Designing a nanobody against a PqqD family protein

The target is a PqqD family protein of the HPr-rel-A system from Neptunomonas qingdaonensis.

Target sequence: MCLINMVDDSSSVFYSSVINMSTALVSIFDDMAVVHEPECDKVRVLSKSVVTVLDYLNRGNKAEDQMLELIGKYCLSLSVHEKNQDESKAYLQHLIEQGIIKKLHDSL

Starting nanobody, numbered sequentially along the chain: QVQLVESGGGLVQPGRSLRLSCAASGYIFDIYSMAWYRQAPGKQRELVASIYSLGLTEYADSVKGRFTISRDNGKNTVYLQMNSLKPEDTAVYYCNVNRRDYWGQGTQVTVSS

In silico complex, binder last:
């Protein structure tokens, strides 16, 4: 590998949760959750699958391949031959646009 | 308040096994991951294994293949099966719920001849 200080630009992109799940107030209703961020008094209704993704991120930032695998398997229930990453990428982008997940570069 | 109580530590010879348990009391949702950390004297606390509510597990490289984390869905209890123990596994082992303020008191594991 000839790239000094760079391994793979796609692998150098990481993701983190905008919601601090360590302090958020979470109420569970069947397959949904009400997530309250007390500092900004913001309330969101999220699926349990999304909350699980946020909990995953709460233990450390994750690379894109980790995010796409988790989303495909647990958020989209892709058990069929829909194995391309486009649906998982679109879902991840949607979570970013909703202000739930943020993209980082050169993650620590 | 959440309280976490670790148990199952002890002194064992290299190559032997131990099973740690972490019983949680108080408030825990089934969506929070649970984890084992360890801290040897003079070292930083390090993540050993995590288990997420959907069954995903993650392990530190140093314990892969030897340790297995599991969770009893109905009991708010996490287990760490530690096989093929080595002296470098000697540490205080802490249970954690994925909320920064919820840690147990720790259980000592000593692997020595």

Every structure and outcome here is a computed prediction, not a measurement.

Does mutating the binder's Ser50 to Ala give the target a stronger partner than the starting design? No, a far weaker one is predicted. Ser50, in CDR2, only grazes target Arg59, yet the variant cannot be placed reliably. The hydroxyl may matter more than that light contact suggests. The starting design remains the current lead.

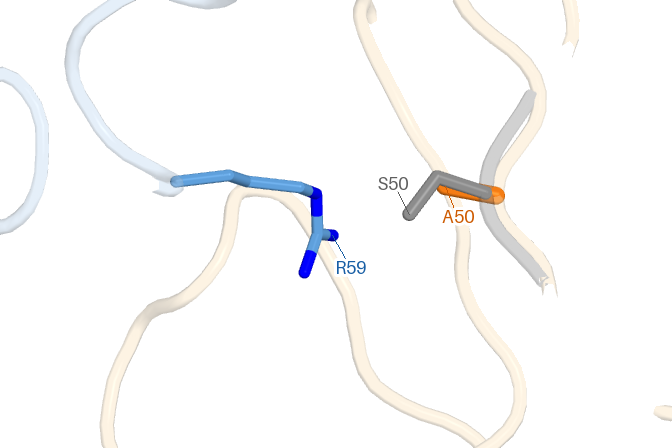
Ser50 to Ala near target Arg59, overlaid on the earlier pose, with the old side chain gray, the new one orange and target residues blue. These views use one predicted model apiece and draw its polar contacts as dashes; only those that persist from model to model count as bonds in the text.

What do Phe29 to Thr and Arg100 to Lys mean for target engagement? Probably much weaker engagement. Phe29 in CDR1 rests against target Val26 and Ile28, while Arg100 in CDR3 brushes target Ser22. The variant has no dependable pose, and either mutation could be responsible. Both are dropped.

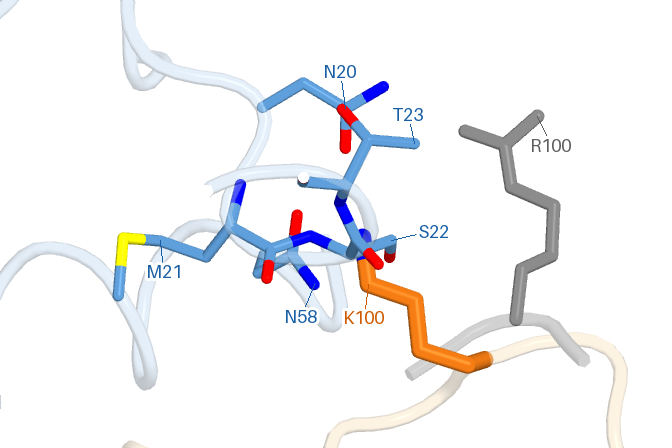
Arg100 to Lys, overlaid on the earlier pose, near target Met21, Ser22 and Thr23.

How would Tyr52 to Arg with Arg99 to Thr change the interaction? It would weaken it greatly, by prediction. Tyr52 in CDR2 lies against target Tyr56 and Arg59, and Arg99 in CDR3 skims target Met21 and Ser22. No reliable complex emerges. A positive charge beside target Arg59 may be unwelcome, though the paired change leaves this unproven. The current lead stays.

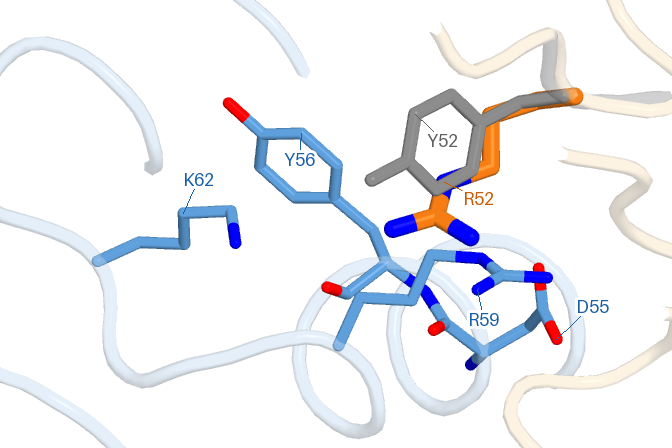
Tyr52 to Arg, overlaid on the earlier pose, near target Asp55, Tyr56 and Arg59.

Would swapping the current lead for the Tyr27 to Leu variant improve our hit? No, it is a large predicted setback. Tyr27 in CDR1 makes no consistent contact with the target, so contacts do not explain why the pose becomes uncertain. Its ring might support the loop's shape, and it is retained.

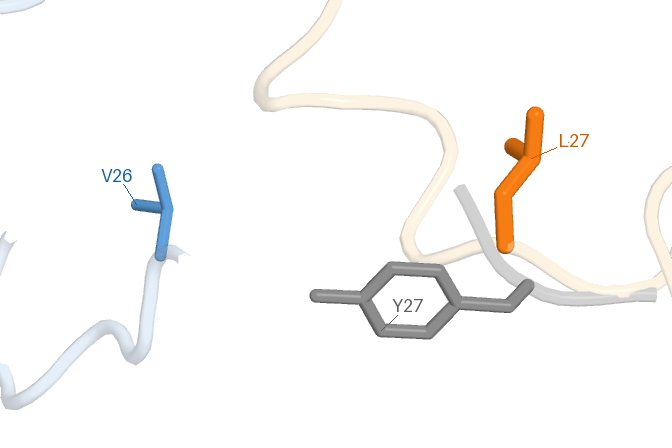
Tyr27 to Leu, overlaid on the earlier pose, near target Val26.

Do Asp30 to Gln and Ser33 to Lys, both in CDR1, make a stronger partner? No, a much weaker one is expected. Asp30 forms a salt bridge with target Lys48, and Ser33 hydrogen-bonds to target Asp55 and Arg59. The variant finds no convincing placement. Losing the acid or crowding a long cation against Arg59 could each account for this, and neither mutation is kept.

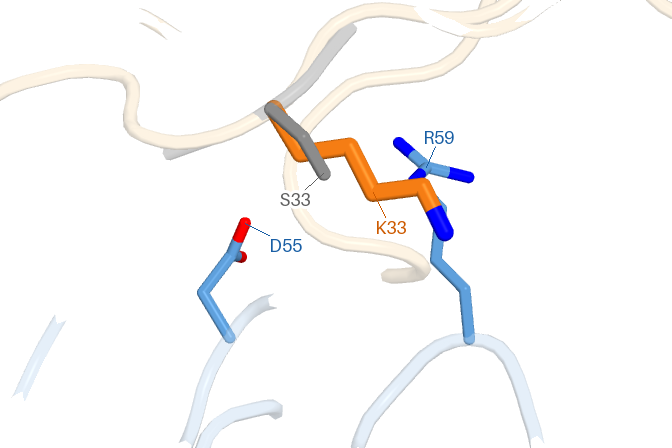
Ser33 to Lys, overlaid on the earlier pose, near target Asp55 and Arg59.

What follows for engagement from Tyr27 to Trp with Val97 to Gly? Probably no change. Trp27, like the tyrosine, makes no lasting target contact, and CDR3 position 97 just grazes target Arg59 either way. Set beside the leucine result, this suggests that position 27 prefers an aromatic ring. The current lead stands.

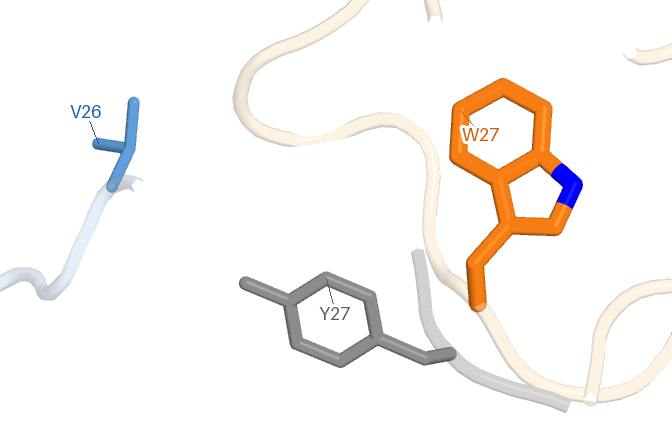
Tyr27 to Trp near target Val26.

How would Ile31 to Arg with Tyr32 to Leu affect the interaction? It is predicted to weaken it. In CDR1, Ile31 nestles against target Val26, Ile28 and Val51, while Tyr32 lightly touches target Met21, Ala24, Val26 and Asp55. The variant's placement is uncertain. Arginine seems ill suited to that greasy patch, but losing the tyrosine may also count. Both are discarded.

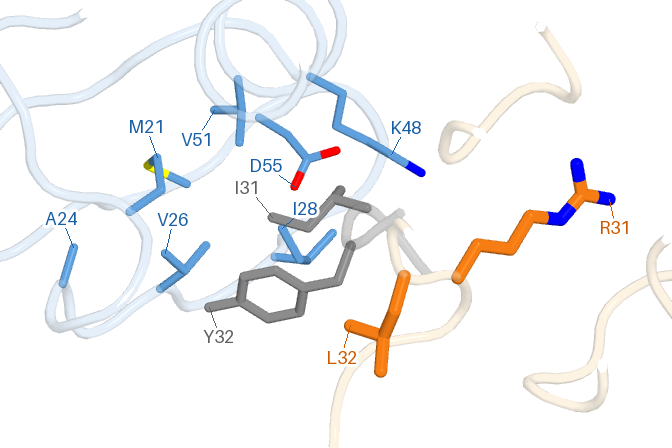
Ile31 to Arg and Tyr32 to Leu, overlaid on the earlier pose, near target Val26, Ile28, Val51 and Asp55.

Would the Phe29 to Ile variant improve our hit? No, it is predicted to be a lateral change. Ile29 gives up the ring's contact with target Val26 and Ile28, while binder Ile31 gains contact with target Lys48. That ring contact appears dispensable, but the current lead is unchanged.

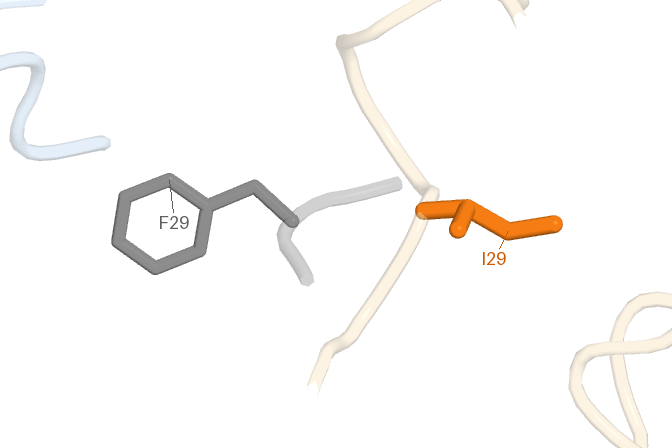
Phe29 to Ile, with the old binder overlaid on the new pose and no target residue near enough to draw.

Do Ile31 to Thr and Tyr52 to Asn offer the target a stronger partner? No, a far weaker one in the model, with no trustworthy pose. Smaller polar residues replace both the isoleucine on target Val26, Ile28 and Val51 and the ring on target Tyr56 and Arg59. Lost nonpolar surface is a plausible cause, at either site or both. Neither mutation goes forward.

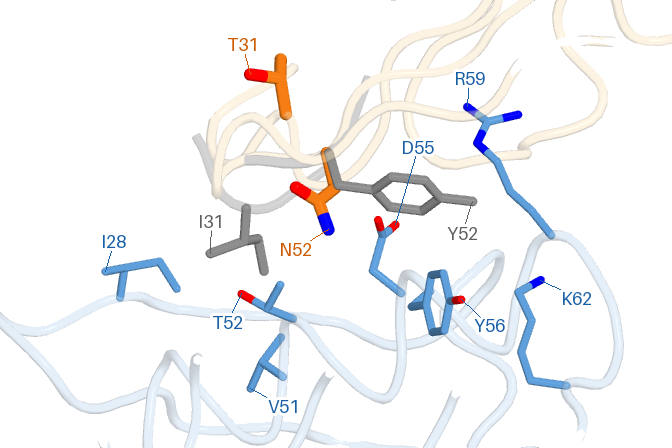
Ile31 to Thr and Tyr52 to Asn, overlaid on the earlier pose, near target Ile28, Val51, Tyr56 and Arg59.

What would Phe29 to His do to engagement? Probably weaken it sharply. The phenylalanine lies on target Val26 and Ile28, and with histidine no dependable complex is found. Since isoleucine loses the same contacts without penalty, their loss alone does not explain the result. The current lead holds.

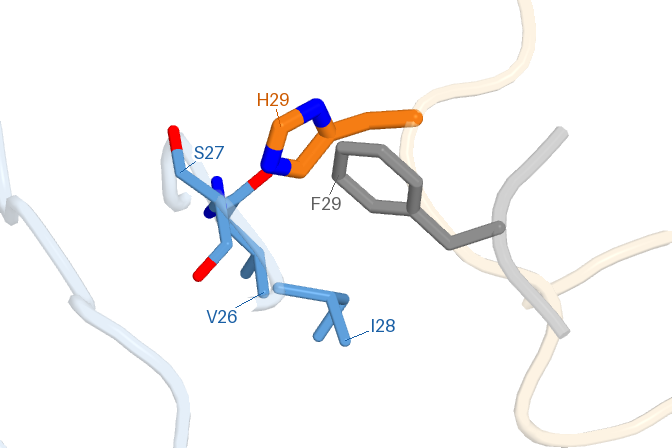
Phe29 to His, overlaid on the earlier pose, near target Val26, Ser27 and Ile28.

How would Phe29 to Tyr with Ser53 to Leu change the interaction? It would strengthen it, by prediction. Ser53 in CDR2 only brushes target Thr52, whereas Leu53 settles against target Ile28, Lys48 and Val51, a largely nonpolar surface that should suit it. The pose shifts, and Tyr29 now lies on target Leu25 and Val26. Binder Asp30 gains a backbone-to-backbone hydrogen bond with target Val26 and a bond to the backbone of target Ile28. Binder Ile31 leaves target Ile28 and Val51, and Ser33 loses its backbone bond to target Asp55. Credit cannot be divided between the mutations, and both enter the current lead.

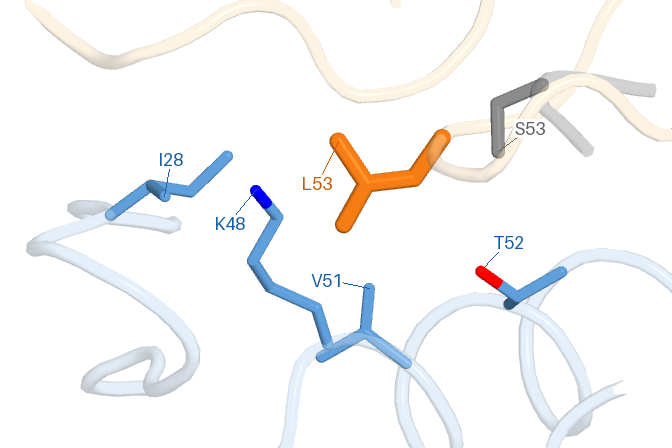
Ser53 to Leu near target Ile28, Lys48, Val51 and Thr52.

Would Tyr29 to Asp with Arg99 to Tyr improve our hit? Yes, a large improvement is predicted. Asp29 stays against target Leu25 and Val26 and adds a hydrogen bond to the Val26 backbone. In the shifted pose, Arg99 forms a salt bridge with target Asp55 but sits near the like charge of target Arg59. Tyr99 hydrogen-bonds to both and extends the contact to target Met21. Relief of repulsion and the new backbone bond may each help, despite losses such as binder Tyr52's bond to Arg59. The current lead takes both mutations.

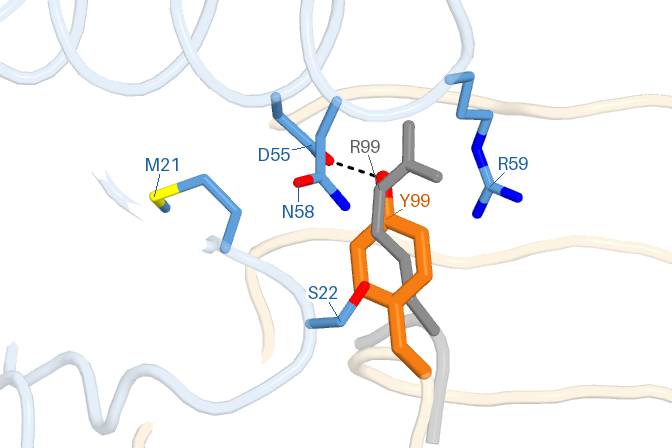
Arg99 to Tyr near target Met21, Ser22, Asp55, Asn58 and Arg59.

Does Ser50 to Tyr make a stronger partner than the current lead? Yes, a stronger one is predicted. Ser50 by now hydrogen-bonds to target Arg59, whereas Tyr50 bonds to target Asp55 and lies against both residues. Binder Tyr52 regains its bond to Arg59, and Tyr52 and Leu54 gain contacts with target Thr52. Binder Ser33 loses bonds to Asp55 and Arg59, and framework Tyr37 loses its bond to Arg59. Tyrosine keeps the hydroxyl that alanine lacks and adds a broad ring, which may explain the gain. It joins the current lead.

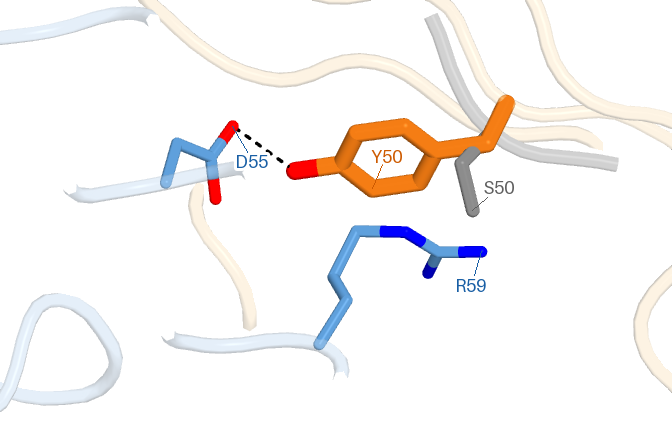
Ser50 to Tyr near target Asp55 and Arg59.

What do Tyr50 to Ser and Tyr99 to Asn mean for engagement? Probably weaker engagement. Ser50 merely grazes target Arg59, and although binder Ser33 and Tyr37 recover their bonds, Tyr52 loses its hold on target Thr52 and its bond to Arg59. Asn99 hydrogen-bonds to target Ser22, Asp55 and Asn58 but gives up the ring's contact with Met21 and Arg59. Undoing Tyr50 likely explains at least part of the decline. Both tyrosines stay.

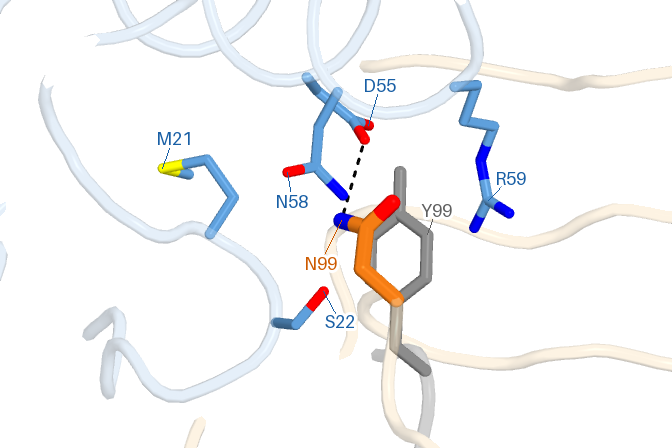
Tyr99 to Asn near target Met21, Ser22, Asp55, Asn58 and Arg59.

How would Leu54 to Arg change the interaction? It is expected to weaken it greatly. Leu54 in CDR2 fits against target Lys48, Ser49, Thr52 and Tyr74, with its backbone bonded to Thr52. Arg54 gains a hydrogen bond to Ser49 but loses that backbone bond and the Lys48 contact, and binder Tyr52 comes away from Thr52. The site seems to prefer a compact nonpolar residue to a cation near Lys48. Leucine is kept.

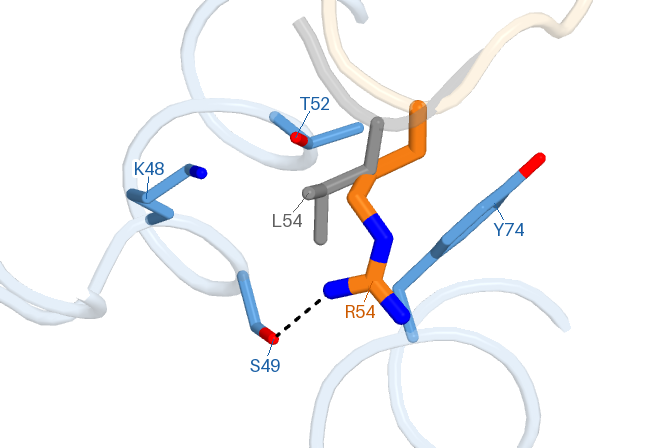
Leu54 to Arg near target Lys48, Ser49, Thr52 and Tyr74.

Would the variant with Tyr52 to Arg and Tyr99 to Ile improve our hit? No, it is a major predicted setback, with no reliable pose. Tyr52 spans target Thr52, Asp55, Tyr56 and Arg59, while Tyr99 covers target Met21, Ser22, Asp55 and Arg59. Both rings and their hydrogen-bonding hydroxyls disappear together, so neither mutation can be singled out. The current lead remains.

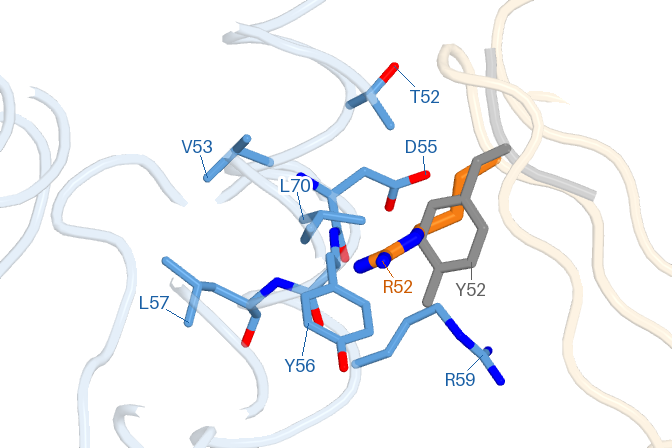
Tyr52 to Arg, overlaid on the earlier pose, near target Thr52, Asp55, Tyr56 and Arg59.

Do Tyr32 to Arg and Leu53 to Phe give the target a stronger partner? No, a far weaker one is predicted. Arg32 preserves the tyrosine's contacts with target Met21, Val26 and Asp55 and adds a salt bridge to Asp55, but binder Tyr50 loses its grip on that aspartate. Phe53 reaches target Ile28 and Lys48 but, unlike leucine, misses Val51. Competition for Asp55 or a poorly fitting ring could be responsible. Neither mutation is adopted.

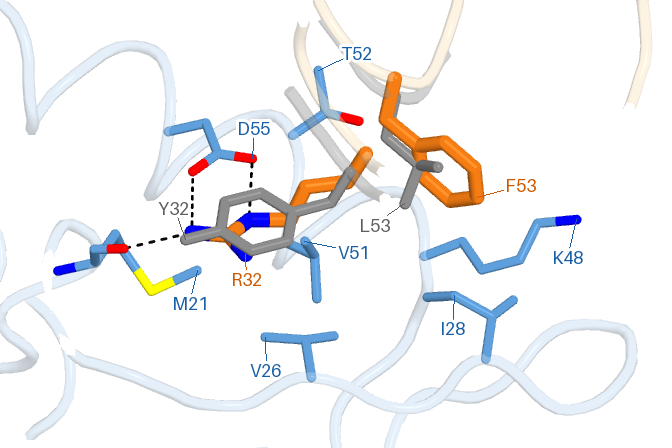
Tyr32 to Arg and Leu53 to Phe near target Met21, Val26, Ile28, Lys48, Val51 and Asp55.

The best design overall carries Phe29 to Asp, Ser50 to Tyr, Ser53 to Leu and Arg99 to Tyr. Its interface is modelled with confidence, and it is predicted to engage the target far better than the starting nanobody.

Final sequence: QVQLVESGGGLVQPGRSLRLSCAASGYIDDIYSMAWYRQAPGKQRELVAYIYLLGLTEYADSVKGRFTISRDNGKNTVYLQMNSLKPEDTAVYYCNVNYRDYWGQGTQVTVSS

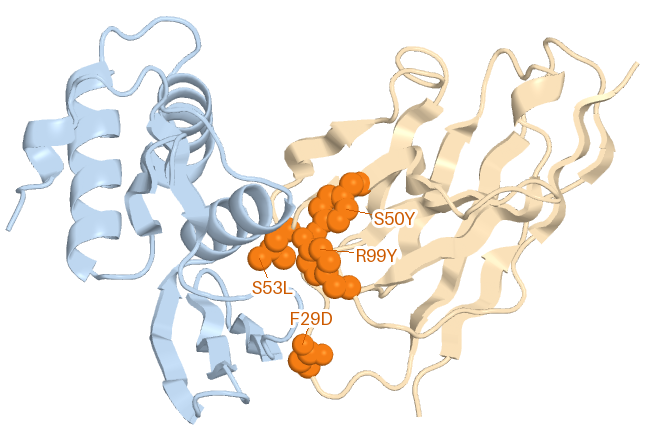
The whole final complex, with the target pale blue, the binder pale orange and side chains that differ from the start as orange spheres.

The predictions favor tyrosines at binder positions 50, 52 and 99, where rings and hydroxyls surround target Asp55 and Arg59, with Tyr32 bridging target Met21 and Asp55. They favor leucines at 53 and 54 for the surface formed by target Ile28, Lys48, Val51, Thr52 and Tyr74. Along the target strand from Leu25 to Ile28, they favor Asp29 and Asp30, which hydrogen-bond to its backbone. Binder position 27 appears to need an aromatic ring even without steady target contact.

The predictions disfavor removing the hydroxyl at binder position 50, replacing Tyr52 and introducing positive charge near target Lys48 or Arg59. Every variant with a new arginine or lysine fares worse, even one that gains a salt bridge, although only Leu54 to Arg tests such a change alone.